The target is a glyoxalase/fosfomycin resistance/dioxygenase domain-containing protein from the leotiomyceta fungi. Its sequence, which may cover just one domain, is: MPLDHFSVIVPAAKLDGMVEFLISSLGHLGFKEHMRPIPTVIGMGDAMPFLWLYGAEAAEGDVATTQEKLIKMQHIAFTAENAEQVRAYHAAALKAGGTCNGAPGPRPQYHPGYYGAFVLDPVCGINVEVVCHSCVGEA

The binding site combines strands rich in histidines and aromatic residues with the loops around them. The starting binder is a helical minibinder of 69 residues: GVEEEFDKIVEYMKEYLKENSEERYKKFKKMIRENREEMLEGLRKEKEENPDKPVSTPELYSNWLRYVR

Here is the predicted structure of the unmutated complex.
């Protein structure tokens, strides 16, 4: 069950500083910036992007509500071998007290082989995904 | 709208892949050509459920790159 990808939430105003730090400290390992399709989404990694810096704008309002929104933007994805493993993850996560954030299924916007599920953990509300990329035609 | 945002990020991805890998560039173009309408339908459904969510997200790029990997 390898890690597929993940996002780190960064204050939007601090994105360039974070990129500079990561390149300076990890560049000798082949770590680099790959893409910046919009100012608040930066894809980084070695041969391919696997770490995404996701910029958060300055928040206004209640501190607790702001924390909940930022935590829900945190994202970790793990790879599954087939759709059955995705469904098993979703069922087990709900039994463990998680909140469904996306039922097991294809998502055509991502690609034809995508089959995934999302659950917010019952402790912090982090968005955890399990995804199969070889599940063409699964229902 | 969603289609305009989608077309912009598809062009961005084409430029990125073209400079990095001709094989991945060709695979990406084929994926978009063959699946465009289903992709747009999925994005429109996401926008209806969450109007504040942009089309350009780390999730979208991660999955597109994984397909052409």
């Amino acid at each position: 069950m390898p890690l597929d990808h993940f996002s780190v939430i960064v204050p939007a105003a601090k994105l360039d500083g974070m990129v500079e730090f990561l390149i300076s400290s990890l560049g000798h390992l082949g770590f680099k910036e790959h893409m910046r399709p919009i100012p608040t989404v930066i894809g980084m990694g070695d041969a391919m992007p696997f770490l995404w810096l996701y910029g958060a704008e300055a928040a206004e309002g209640d501190v607790a509500t702001t924390q909940e929104k930022l935590i829900k933007m945190q994202h970790i994805a793990f790879t599954a071998e087939n759709a059955e493993q995705v469904r098993a993850y979703h069922a087990a996560a709900l039994k463990a007290g998680g909140t469904c954030n996306g039922a097991p299924g294809p998502r055509p916007q991502y690609h034809p082989g995508y089959y995934g599920a999302f659950v917010l953990d019952p402790v912090c509300g982090i968005n955890v995904e399990v995804v199969c990329h070889s599940c063409v035609g699964e229902a | 709208g969603v289609e305009e945002e989608f077309d912009k990020i598809v062009e961005y991805m084409k430029e990125y892949l073209k400079e990095n890998s001709e094989e991945r560039y060709k695979k990406f173009k084929k994926m978009i050509r063959e699946n465009r309408e289903e992709m747009l339908e999925g994005l429109r459904k996401e926008k209806e459920e969450n109007p504040d969510k942009p089309v350009s997200t780390p999730e979208l790029y991660s999955n597109w790159l994984r397909y052409v990997r």

The target's strands supply H5, W52, Y54, H75 and the acidic D4 and E129, while its loops include R36 to I38 and P108 to P112. Every mutation below is in the binder. All structures and binding changes come from a computer model's assessment of predicted interfaces, and none is measured.

Would M31->W be a step backward for this binder? M31, in the second helix, rests against target H111 and P112. Yes, predicted binding worsens relative to the starting design. The tryptophan also reaches target Y110, but contacts shift elsewhere, and hydrogen bonds from binder Y16 to target H34 and binder E59 to target H5 disappear. The bulky ring may nudge the whole binder out of position.

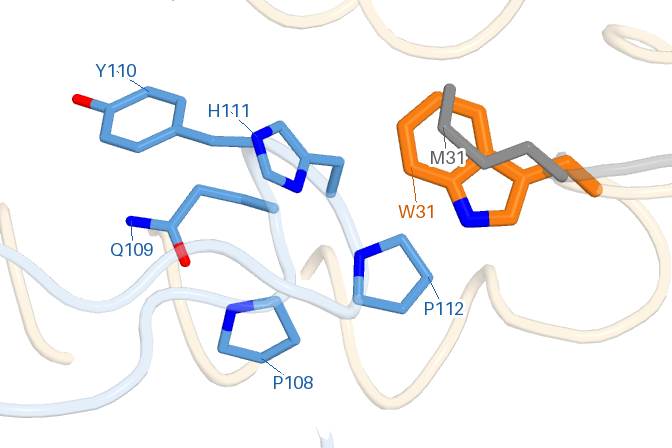
M31->W beside target Y110, H111 and P112, with the old side chain in gray, the new one in orange and target residues in blue. Only one of the repeated predictions is pictured each time, with dashes for its possible hydrogen bonds; the text follows the consensus of the predictions, so the two can differ.

Does R66->Y improve complementarity at the interface? R66, in the third helix, forms a salt bridge with target D4 and both touches and hydrogen-bonds to target H133. No, computed binding is about the same. The tyrosine gives up both polar interactions but still lies against H133, so ring packing may offset the loss. The starting design remains the best so far.

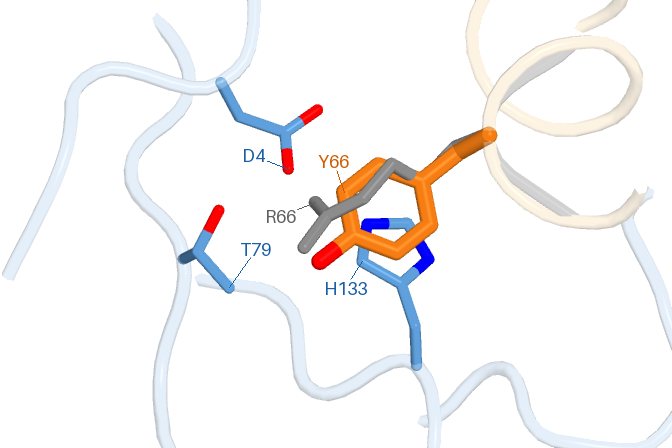
R66->Y with target D4, T79 and H133.

What is the expected effect of Y12->F together with E59->K? Y12, in the first helix, lies along target M35, R36 and P37 and hydrogen-bonds to the R36 backbone. E59, in the third, hydrogen-bonds to target H5 and H75 and touches Y110 and F118, close to the like-charged E129. The pair is expected to diminish binding greatly. Phenylalanine keeps the packing but lacks the hydroxyl for the backbone bond, and the lysine bonds to neither histidine. Either loss could matter, and this design cannot separate them.

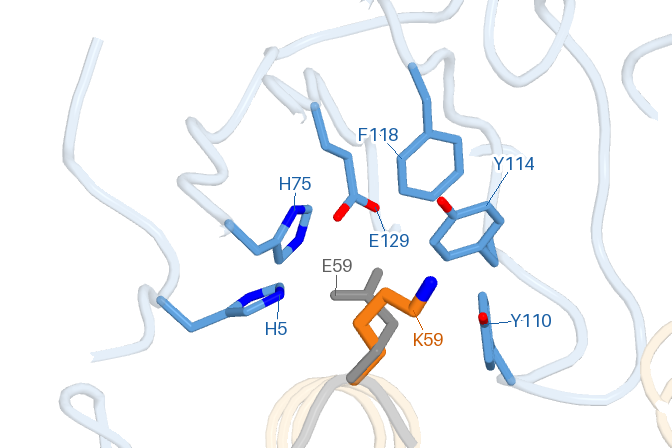
E59->K among target H5, H75, Y110, F118 and E129.

Would R24->K with L65->V count as affinity maturation? R24, in the second helix, touches target M48, and L65, in the third, meets target M48, P49 and W52. No, predicted affinity stays flat. The lysine still reaches M48, and the shorter valine keeps M48 and P49 while losing W52. This patch seems to tolerate conservative swaps, though neither is carried forward.

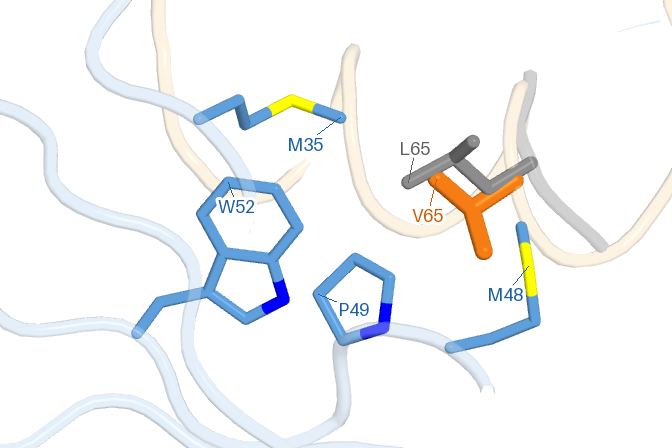
L65->V near target M35, M48, P49 and W52.

Is binding lower or higher after Y12->R? The original tyrosine covers target M35 to P37 and bonds to the R36 backbone. Predicted binding is lower. Arginine finds a hydrogen bond to the target P37 backbone but loses the packing, and binder E59 loses its bonds to target H5 and H75. A flexible, charged chain is probably a poor substitute for a ring against methionine and proline.

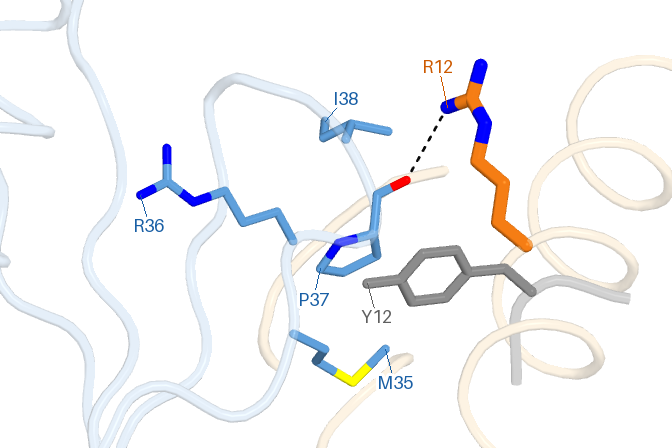
Y12->R alongside target M35, R36, P37 and I38.

Is the design with N35->I and R66->K worth pursuing for binding? N35, in the second helix, touches target P112, while R66 engages target D4 and H133. No, it is predicted to bind far worse. The model cannot place this binder reliably, so there are no new contacts to interpret. Since position 66 has already tolerated tyrosine, suspicion leans toward position 35, but neither mutation is isolated here.

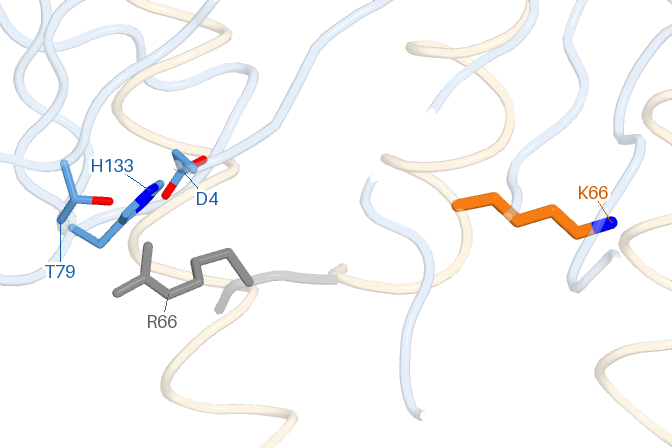
R66->K, overlaid on the earlier design's pose, with target D4, T79 and H133.

Would N35->K with E38->R set the binder back? Both sit in the second helix, where N35 meets target P112 and E38 only grazes target P108 and Q109. Yes, predicted binding worsens sharply. No dependable bound arrangement emerges, so contacts offer no explanation. Two long, positive side chains may fit badly beside this loop, or losing the asparagine may be enough.

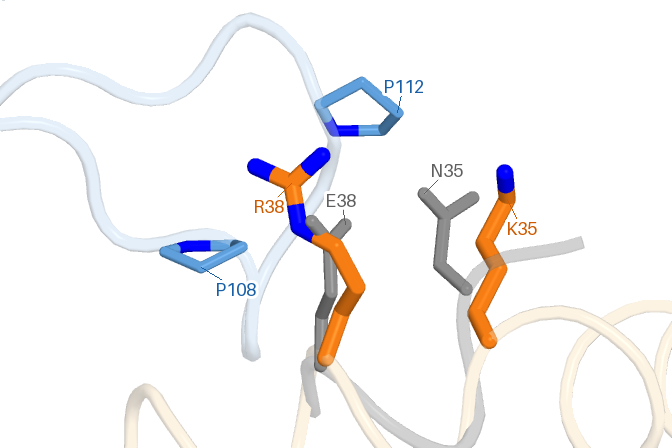
E38->R and N35->K with target P108 and P112.

Does Y12->A give a better fit to the target? It removes the ring that spans target M35, R36 and P37, along with the hydroxyl bonded to the R36 backbone. No, modelled binding worsens. Alanine reaches only P37. Taken with the arginine and phenylalanine designs, this suggests that the position benefits from tyrosine's combination of a broad surface and a hydrogen bond donor.

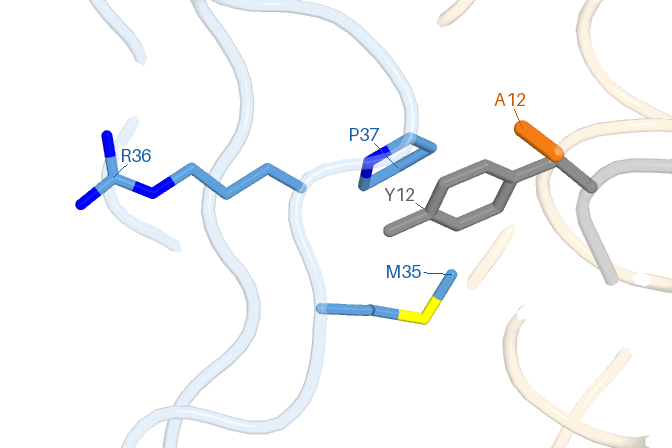
Y12->A facing target M35, R36 and P37.

In short, what should E59->K do to binding on its own? The glutamate bonds to target H5 and H75 but sits near the negative target E129. The mutation is expected to have essentially no effect, and it is not kept. Here lysine forms a salt bridge with E129 and hydrogen-bonds to target H5, H75 and Y114. Losses elsewhere, including the bond from binder W64 to the target Y110 backbone, may cancel those gains. The earlier double mutant's large drop therefore probably reflects Y12->F, alone or in combination with the lysine.

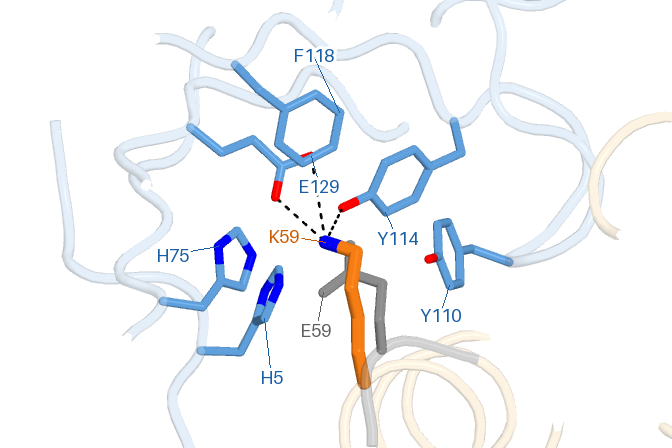
E59->K with target H5, H75, Y114 and E129.

Would L43->A be considered an affinity-maturing change? L43, in the second helix, leans on target Q109. No, computed affinity is about level. Alanine hardly reaches Q109, while binder M39 picks up target P108. The leucine's contact with a polar loop residue seems to contribute little, and the starting design is still the best so far.

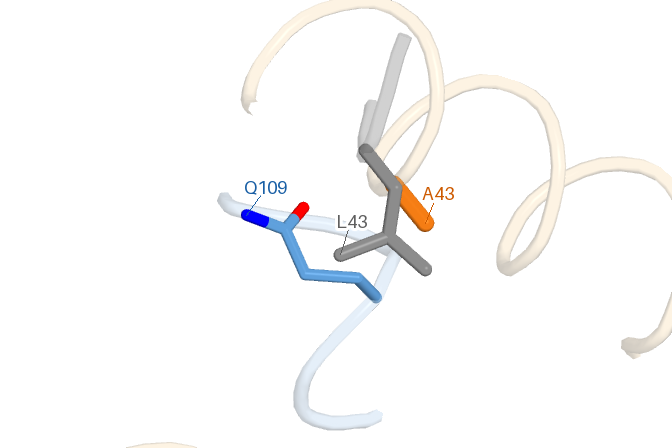
L43->A next to target Q109.

Does binding end up lower or higher with N35->M alone? The asparagine's packing partner is target P112. Much lower, according to the prediction, which yields no trustworthy placement of the binder. Isoleucine, lysine and methionine at this position have now all accompanied that result, and methionine produces it unaided. A small polar residue may be needed here, although the modest P112 contact does not explain so large an effect.

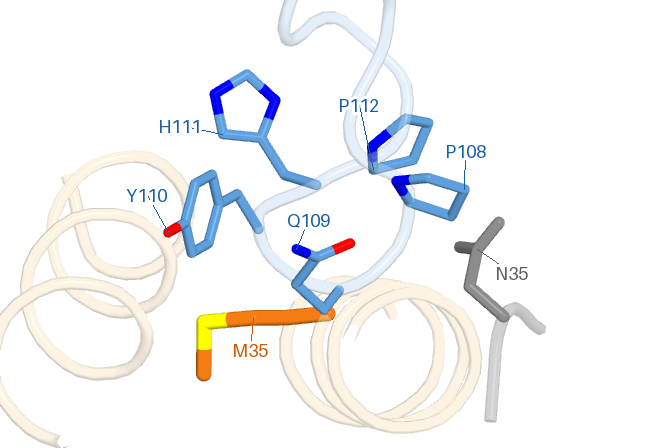
N35->M, overlaid on the earlier design's pose, beside target P108 to P112.

Is the design combining P58->M and R66->Y worth pursuing? P58, in the third helix, sits against target V41, W52 and Y54, and R66 pairs with target D4 and H133. Yes, it is predicted to bind better, and it becomes the best design so far, with both mutations carried forward. Methionine leaves V41 but keeps W52 and Y54, extends to target H5, S7 and H75, and adds a backbone hydrogen bond with Y54. The tyrosine again rests on H133.

Because R66->Y alone changes little, P58->M is the likely source of the gain. Its flexible, nonpolar chain appears to fill space over the target's strands that proline cannot reach, and unlike proline it has a backbone NH available for bonding.

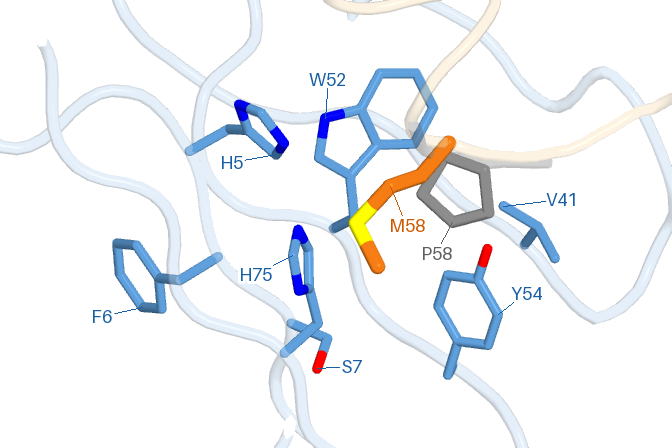
P58->M among target H5, S7, V41, W52, Y54 and H75.

Would adding L60->I be a step backward? L60, in the third helix, lies against target Y110. No, the prediction makes it a step forward, and the mutation joins the best design so far. Isoleucine has the same partner, so its own contacts do not explain the gain. Elsewhere, binder K53 gains a hydrogen bond to Y110 and binder M39 meets target P108, while binder M13 leaves target M35. The different branching may seat the binder better around Y110.

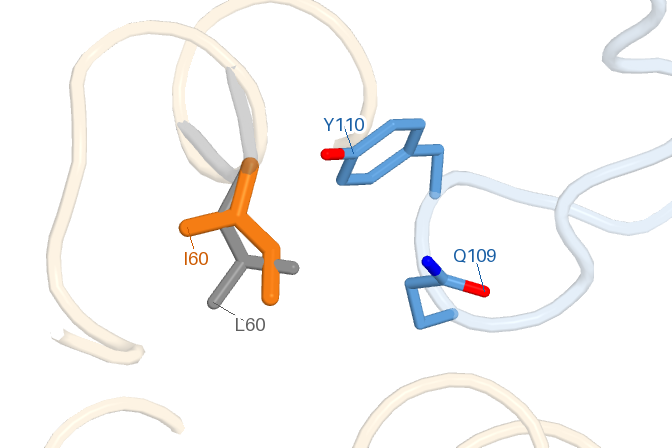
L60->I beside target Q109 and Y110.

Do Y61->F and S62->N improve complementarity? In the third helix of the best design so far, Y61 touches target M35, P37 and W52, while S62 touches target H5 and hydrogen-bonds to W52. No, predicted binding worsens. Phenylalanine keeps the same partners, and asparagine trades the W52 bond for bonds to target D4 and H5. Binder K53 also loses its bond to target Y110. Crowding at 62 or the missing hydroxyl at 61 could be responsible, but the two are not separated.

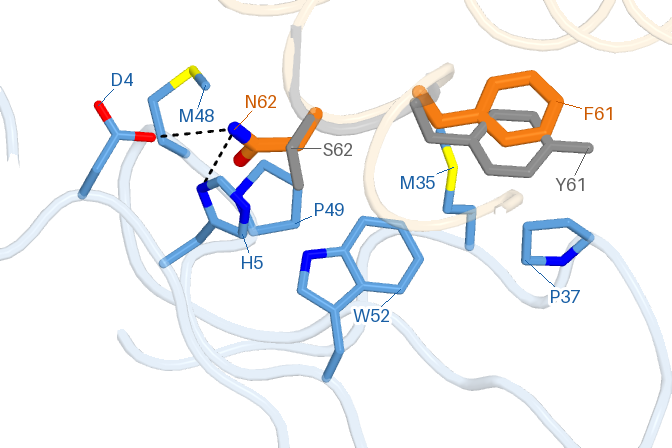
S62->N and Y61->F with target D4, H5, M35, P37 and W52.

What effect is expected from E38->V with E59->Q? E38 now touches target P108, and E59 still bonds to target H5 and H75 near E129. The pair is expected to diminish binding. Valine keeps P108, and glutamine keeps both histidine bonds while replacing the like-charge pairing with a hydrogen bond to E129. These local contacts look favorable and do not explain the decline. The lost bond between binder K53 and target Y110 may contribute.

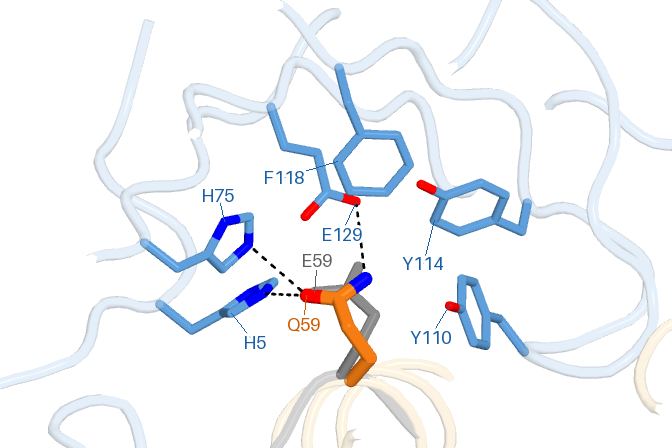
E59->Q surrounded by target H5, H75, Y110, F118 and E129.

Would Y67->P mature the binder's affinity? Y67, late in the third helix, covers target H111 and P112. No, it erodes predicted affinity. Proline touches only H111, and binder E46 and K53 both lose their hydrogen bonds to target Y110. Proline offers less surface than tyrosine and tends to distort helices, and either property could loosen the hold on this loop.

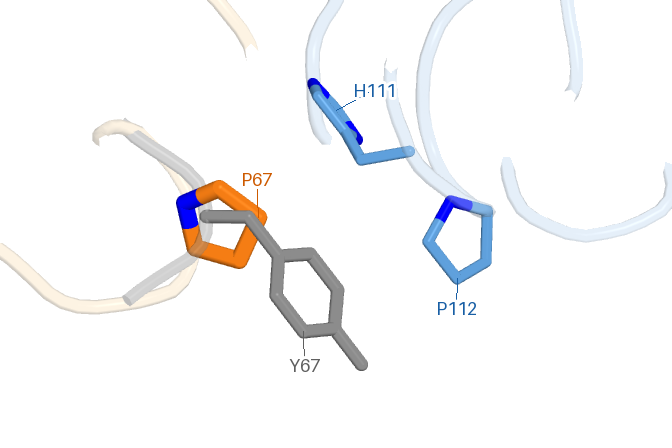
Y67->P opposite target H111 and P112.

Is binding lower or higher after M31->F with E38->T? Along the second helix, M31 meets target H111 and P112, and E38 meets target P108. Computed binding is lower. Phenylalanine retains only H111, threonine keeps P108, and the bonds from binder E46 and K53 to target Y110 disappear. The earlier tryptophan result suggests that rigid rings suit position 31 less well than methionine, although the threonine may share the blame.

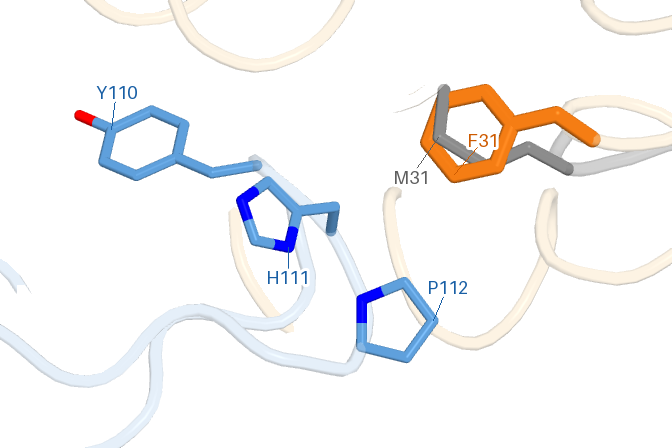
M31->F near target Y110, H111 and P112.

Is the N63->V design worth taking further? N63, in the middle of the third helix, nestles among target Y110, H111 and Y114. No, it is predicted to bind far worse, and its position on the target is too uncertain for contacts to be read. Valine is nonpolar and branches close to the backbone, which may suit this cluster of polar aromatic side chains poorly.

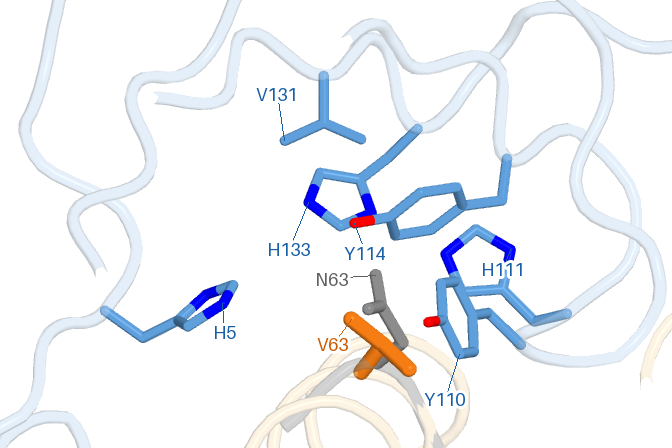
N63->V with target H5, Y110, H111, Y114, V131 and H133.

Which design is best overall? It is the one carrying P58->M, L60->I and R66->Y, which is predicted to bind far better than the start and has a confidently modelled interface. Its sequence is: GVEEEFDKIVEYMKEYLKENSEERYKKFKKMIRENREEMLEGLRKEKEENPDKPVSTMEIYSNWLYYVR

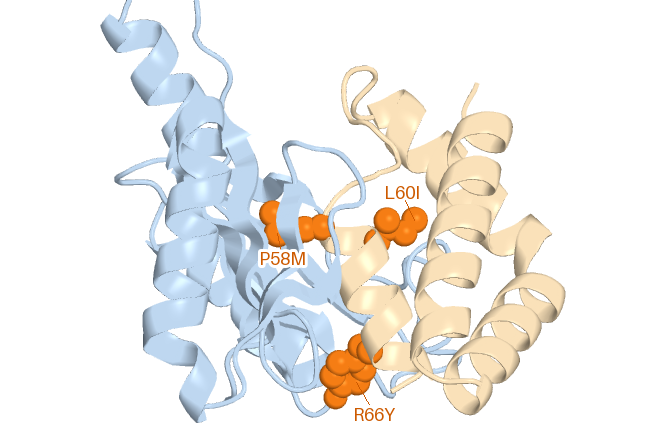
The whole final complex, with the target in pale blue, the binder in pale orange and the side chains that differ from the start as orange spheres.

What does this target want from a binder? The predictions favor a helix, here the third, that contacts both the strands and the loop around target Y110. They prefer methionine at binder position 58, reaching toward target H5 and H75, isoleucine at 60 against target Y110, asparagine at 63 and tyrosine at 67. Binder Y61 and S62 are best kept as a pair, and binder W64, never mutated, bonds to the loop's backbone. On the flanks, the predictions favor tyrosine at 12 for its ring and hydroxyl, flexible methionine at 31 and small, polar asparagine at 35.

There is more latitude at binder positions 24, 43, 65 and 66, and position 59 accepts glutamate or lysine when the bonds to target H5 and H75 survive. The predictions argue against replacing binder Y12 or N35, and against a bulky ring at 31, valine at 63 or proline at 67. They also show that a new salt bridge or hydrogen bond need not help, so each is best judged alongside what shifts elsewhere, especially around target Y110.